Researcher: The target is TssJ, a type VI secretion system lipoprotein from an unclassified Variovorax: MTTVAVSLTAGPDANPDARGRASPLTVRVYALKSPGPFEGADFFSLFEKDQATLGAELVQREEVLLRPGESKKLDFNLPPDAKAIGVMAAFRDLDRARWREVRPVTTGKAQSLDVLLGARQMRIDAK

The starting design, our first reference, is a 78-residue minibinder: MTEEQRKQVKEVKLKLYVLAAKFALQNGISPEGIEVEIHQGESEEGPAYIAFIVFSNGEQITLVAFNDPAEILKKYER

Predicted starting complex, target first:
């Protein structure tokens, strides 16, 4: 088993709407056998048809809603063939957002990822 | 977007707002302050639409439909 703890934090300015106000942000976290299909998909196909888009590479998915300033934690207990964590977020200003990020995971080790979500971008810090 | 597409999106927004207000009342959420945004983007399948519906309690529904924005309404009702 591979244990991965994912901490998701939305900043106070996260995901501004058309009026510039920070807004709730839908975030999905995928455990993947390999990152290729996740990295290659367009946002809409991935968001709407993730099972078909990711196919056999999809091990597990989780979805949360983060309000500005909010943090949530997800715990994954994964089979050994899970090799990556992919994170996507449905930013309002999608055309200018860095809405996707991927990190490798080491099989058989307990690991932590800190996902930071800002106005139009995300960052994953591995620990 | 064409003028006709803008009219379709506006109609879908109004219908989503009505549906969201009804849902809020049924679930003890104030129907005041509900916000609906719809954006158009592109996918491998052609035009795509994403709708964000935010309720007064901070909950949000996010829906995606391809090609025809009216399909968002069908997805909401599922």
């Amino acid at each position: 088993m591979t244990t991965v703890a994912v901490s998701l934090t939305a900043g106070p300015d996260a995901n501004p709407d058309a009026r510039g106000r920070a807004s709730p942000l839908t975030v999905r976290v995928y455990a993947l056998k390999s990152p290729g299909p996740f990295e290659g998909a367009d946002f809409f196909s991935l968001f709407e048809k993730d099972q078909a888009t990711l196919g056999a590479e999809l091990v597990q998915r989780e979805e949360v809603l983060l309000r500005p300033g909010e943090s949530k934690k997800l715990d994954f207990n994964l089979p050994p063939d899970a090799k990556a964590i992919g994170v996507m977020a449905a930013f309002r200003d999608l055309d200018r957002a860095r809405w996707r990020e991927v990190r490798p995971v080491t099989t058989g080790k307990a690991q932590s990822l800190d996902v930071l979500l800002g106005a139009r971008q995300m960052r994953i810090d591995a620990k | 977007m064409t003028e006709e597409q803008r009219k379709q999106v506006k109609e879908v927004k109004l219908k989503l707002y009505v549906l969201a207000a009804k849902f809020a009342l049924q679930n003890g959420i104030s129907p005041e302050g509900i916000e609906v945004e719809i954006h158009q983007g592109e996918s491998e399948e052609g035009p795509a639409y994403i709708a964000f519906i935010v309720f007064s309690n901070g909950e949000q529904i996010t829906l995606v439909a391809f090609n025809d924005p009216a399909e968002i309404l069908k997805k909401y009702e599922r």

Where does it sit?

Modeller: Its sheet covers a hydrophobic patch formed by target Phe43, Phe44 and Phe47, and reaches Pro24, Leu65 and Ala90. Target Arg21, Arg92, Glu48 and Lys49 form salt bridges with it. All structures and binding effects here are predictions, not experimental observations.

Researcher: Binder Thr62, in the third strand, rests against target Phe47. What does Thr62Val do?

Modeller: Predicted affinity falls sharply, and no reliable pose emerges. Valine is similar in size but replaces the hydroxyl with a methyl, so the hydroxyl may matter, although the contacts don't show why.

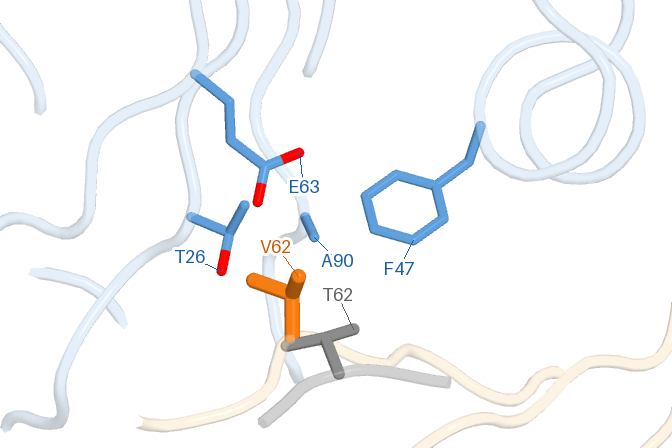
Thr62Val on the reference pose near target Thr26, Phe47, Glu63 and Ala90, with the old side chain gray, the new one orange and target residues blue. Throughout, dashed lines are the polar contacts of just the one model drawn; only those that persist from model to model count as bonds in the text.

Researcher: Binder Ala48 touches target Phe44, and binder Phe52 lies against target Ala90 and Arg92. Binder Gln60 meets target Pro24 and Leu65 and hydrogen-bonds to Arg92. What about Ala48Lys, Phe52Lys and Gln60Glu together?

Modeller: That mutant is a poorer predicted binder. It sits differently, and none of the new residues holds a stable target contact. Charges probably suit these packing positions badly, but no single change can be blamed.

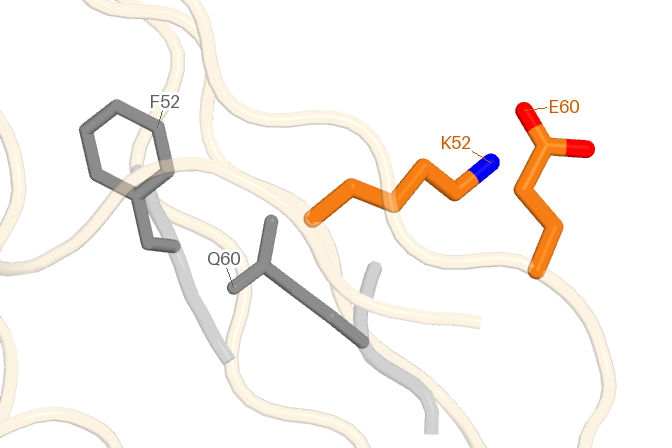
Gln60Glu and Phe52Lys, with the reference binder laid onto the mutant's pose.

Researcher: And Glu35Phe, Ser43Ala and Glu59Gln? Binder Glu35 pairs with target Arg21 near Asp17, binder Ser43 grazes target Asp42, Phe44 and Ser45, and binder Glu59 brushes target Leu65.

Modeller: They bring a large predicted loss, with no dependable placement. Removing the salt bridge to target Arg21 may contribute, though its effect isn't isolated.

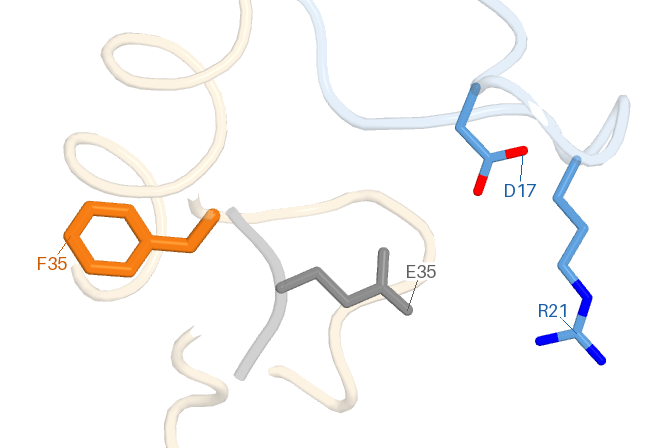
Glu35Phe with target Asp17 and Arg21.

Researcher: What about Glu59Ala alone, at that light contact with target Leu65?

Modeller: It is computed to be strongly unfavorable, and the pose becomes uncertain. So faint a contact doesn't explain the result.

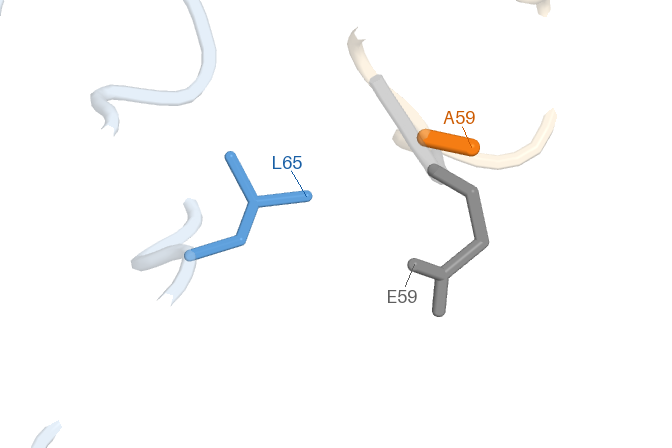
Glu59Ala with target Leu65.

Researcher: How does Gln60Glu fare by itself, replacing the amide that contacts target Pro24, Leu65 and Arg92?

Modeller: Predicted affinity drops steeply, and the binder has no convincing pose. Glutamate might seem a natural partner for arginine, but stripping water from a carboxylate beside proline and leucine may cost too much.

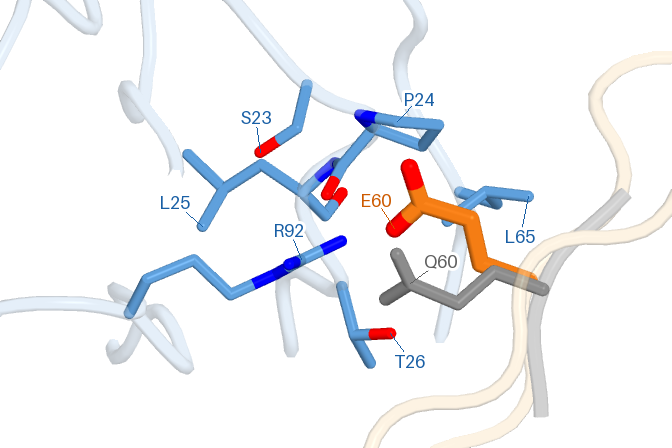
Gln60Glu on the reference pose, with target residues including Pro24, Leu65 and Arg92.

Researcher: Binder Lys75, in the second helix, forms a salt bridge with target Glu48. What follows from Lys75Asp?

Modeller: A large predicted loss. The aspartate puts a negative charge near target Glu48, and binder Val54 loses its contact with target Pro24. Repulsion replacing attraction probably disturbs the wider fit.

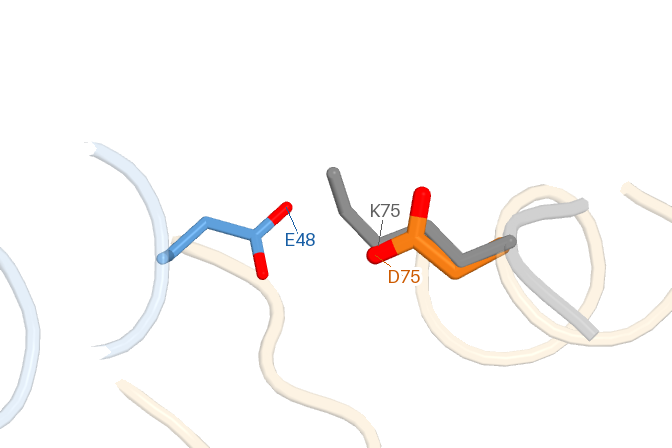
Lys75Asp with target Glu48.

Researcher: Consider Ile38Val, Phe52Asp and Glu59Ser. In the binder, Ile38 has no persistent target contact, Phe52 covers target Ala90 and Arg92, and Glu59 skims target Leu65.

Modeller: This is a much poorer predicted binder, without a settled pose. Aspartate probably cannot replace the ring's broad packing surface, though losing binder Glu59 could also matter.

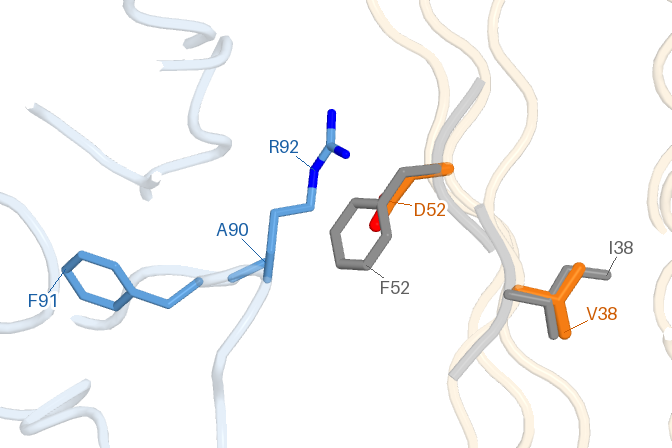
Phe52Asp and Ile38Val on the reference pose, with target Ala90, Phe91 and Arg92.

Researcher: What of Glu42Ser, Phe52Leu and Gln60Arg? Binder Glu42 only just reaches target Asp42 and Phe44, while the other two both contact target Arg92.

Modeller: The combination is predicted to be highly deleterious, and no clear pose remains. The new arginine may repel target Arg92, and leucine may cover less than phenylalanine, but the effects can't be separated.

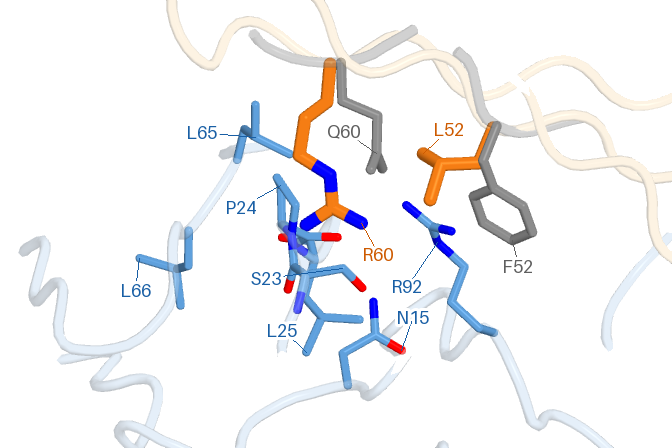
Gln60Arg and Phe52Leu on the reference pose, with target residues including Pro24, Leu65 and Arg92.

Researcher: Binder Phe23 in the first helix, Ile38 in the first strand and Pro47 in the second strand make no lasting target contacts. What do Phe23Leu, Ile38Val and Pro47Thr do?

Modeller: Predicted affinity rises, and this mutant becomes the reference. The new residues don't engage the target either, but binder Ser43 now nestles against target Phe44, and binder Glu45 against target Lys49. The changes may help that binder loop settle, though none can take individual credit.

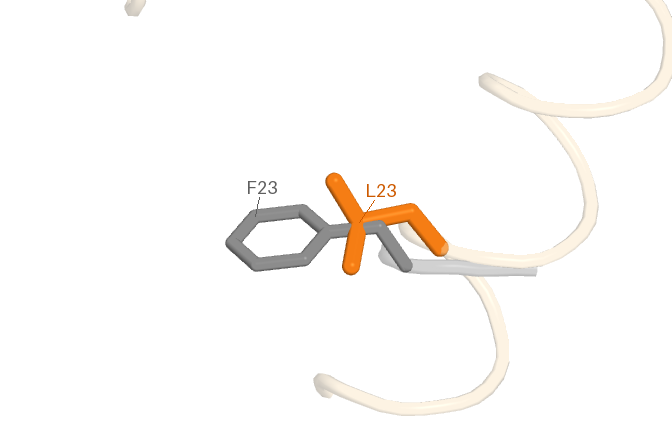
Phe23Leu, with no target residue close enough to draw.

Researcher: On that background, what about Leu73Val? This leucine in the binder's second helix has no regular target partner.

Modeller: It is predicted to be about neutral and isn't carried forward. Valine finds no partner either, and the fold presumably tolerates the smaller side chain.

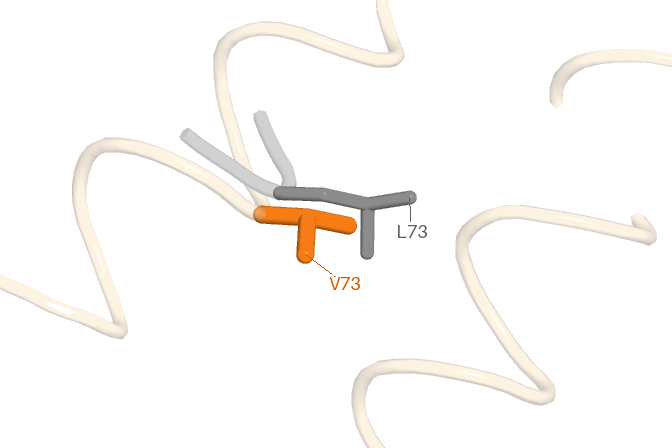
Leu73Val, with no target residue within drawing range.

Researcher: And Lys75Tyr, at the salt bridge with target Glu48?

Modeller: Predicted affinity falls a long way, and the binder can't be placed reliably. Since both aspartate and neutral tyrosine fare badly here, the positive charge itself probably matters.

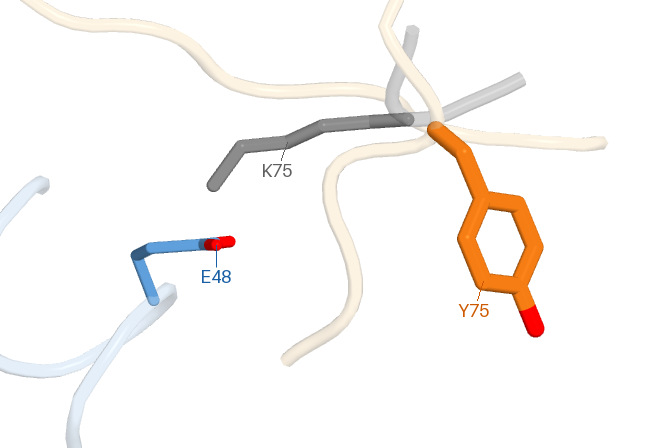
Lys75Tyr on the reference pose, with target Glu48.

Researcher: Binder Glu37 touches target Asp17, hydrogen-bonds to the Ala18 backbone and pairs with Arg92. Binder Glu45 pairs with target Lys49, and binder Gln60 still meets target Pro24, Leu65 and Arg92. How about Glu37Ser, Glu45Lys and Gln60Tyr?

Modeller: Together they are computed to be very unfavorable, leaving no trustworthy pose. Lost salt bridges, repulsion from target Lys49 and crowding by tyrosine are all plausible causes.

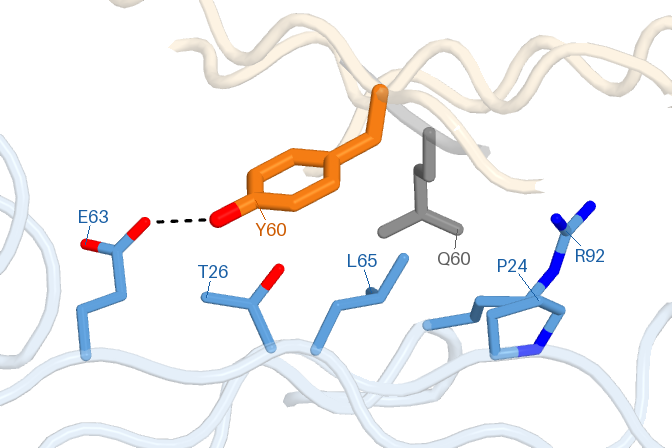
Gln60Tyr with target Pro24, Thr26, Glu63, Leu65 and Arg92.

Researcher: Take Ser43Phe, Gln60Met and Val64Ala. Binder Ser43 hydrogen-bonds to target Asp42 and Ser45 while touching Phe44, binder Gln60 bonds to target Arg92, and binder Val64 sits against target Phe44, Phe47 and Glu48.

Modeller: The predicted loss is large, and the pose is unresolved. Phenylalanine and methionine are unlikely to reproduce those hydrogen bonds, and alanine probably underfills the aromatic patch. Any of these could contribute.

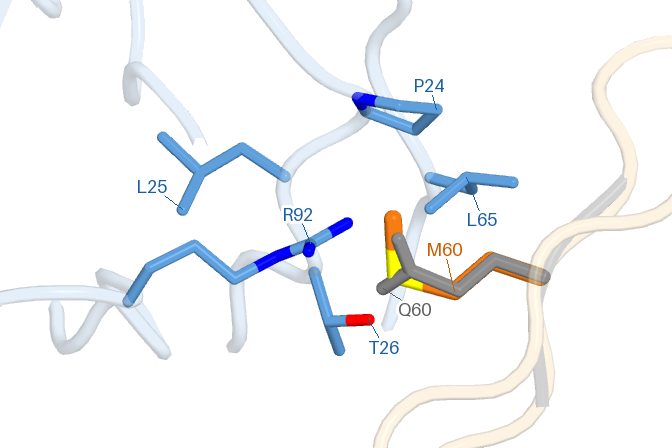
Gln60Met on the reference pose, with target residues including Pro24, Leu65 and Arg92.

Researcher: What happens with Glu35Trp, Ala48Val and Val64Asn? Binder Glu35 has its salt bridge with target Arg21, binder Ala48 touches target Phe44, and binder Val64 lies on target Phe44, Phe47 and Glu48.

Modeller: The mutant is a far poorer predicted binder, and its position on the target is uncertain. Tryptophan cannot form the salt bridge, valine may crowd target Phe44, and polar asparagine probably suits the aromatic patch poorly. How much each matters is unknown.

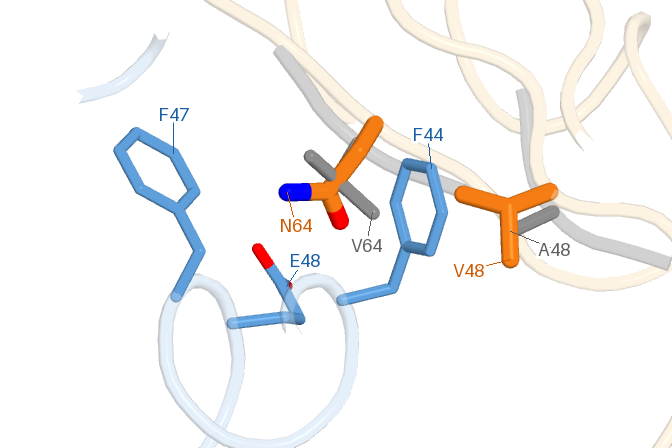
Val64Asn and Ala48Val on the reference pose, with target Phe44, Phe47 and Glu48.

Researcher: Binder Tyr76, in the second helix, makes no sustained target contact. What does Tyr76Phe do?

Modeller: It gives a better predicted binder, which becomes the reference. Phenylalanine has no stable target contact either, so the contacts don't explain the gain. Removing the hydroxyl might improve the internal packing of the helix that carries binder Lys75.

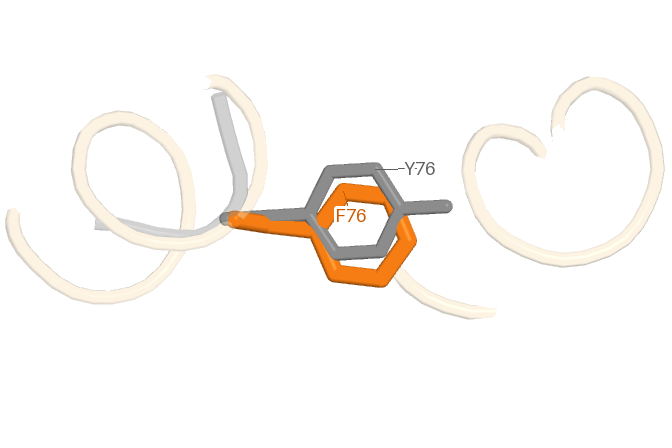
Tyr76Phe, with no target residue near enough to show.

Researcher: Binder Ile50, in the second strand, presses against target Phe43 and Phe44. How does Ile50Gln fare?

Modeller: It is predicted to be strongly deleterious, so the reference stands. The binder adopts another pose, in which the glutamine keeps no consistent target contact. A polar amide is probably a poor substitute for a hydrocarbon side chain against those rings.

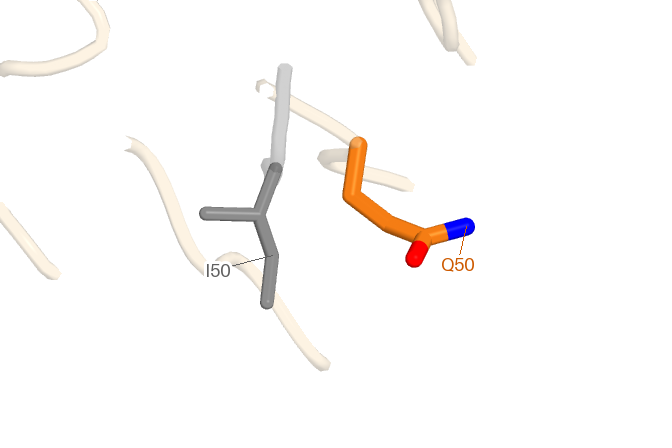
Ile50Gln, with the reference binder laid onto the mutant's pose.

Researcher: Which design is best overall?

Modeller: The one carrying Phe23Leu, Ile38Val, Pro47Thr and Tyr76Phe: MTEEQRKQVKEVKLKLYVLAAKLALQNGISPEGIEVEVHQGESEEGTAYIAFIVFSNGEQITLVAFNDPAEILKKFER

It is a far better predicted binder than the start, with a confidently modelled interface. Binder Glu59 now forms a salt bridge with target Arg67, and the backbone of binder Gly58 hydrogen-bonds to the same arginine.

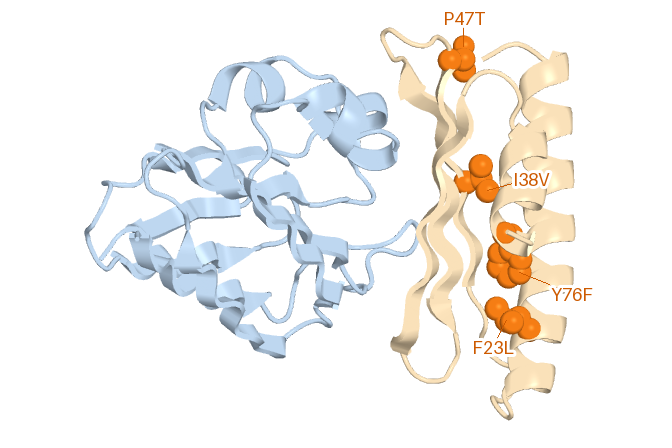
The final complex, with the target pale blue, the binder pale orange and the side chains that differ from the start as orange spheres.

Researcher: What does this target want from a binder?

Modeller: The predictions favor an uncharged sheet face over target Phe43, Phe44 and Phe47, supplied by binder Ala48, Ile50, Thr62, Val64 and Phe66. Single changes support a hydrophobic residue at 50 and threonine over valine at 62. Near target Pro24, Leu65 and Arg92, they favor the neutral amide of binder Gln60. The case for an aromatic ring at 52 rests only on combined changes.

Around that core, the predictions favor complementary charges: binder Lys75 for target Glu48, and binder glutamates 35, 37, 45 and 59 for target Arg21, Arg92, Lys49 and Arg67, respectively. Of these, only 75 and 59 are tested alone. The predictions argue against adding charge or polarity at the packing positions and against removing or reversing the charge pairs. The predicted gains come from keeping the contact residues and adjusting positions that don't steadily touch the target.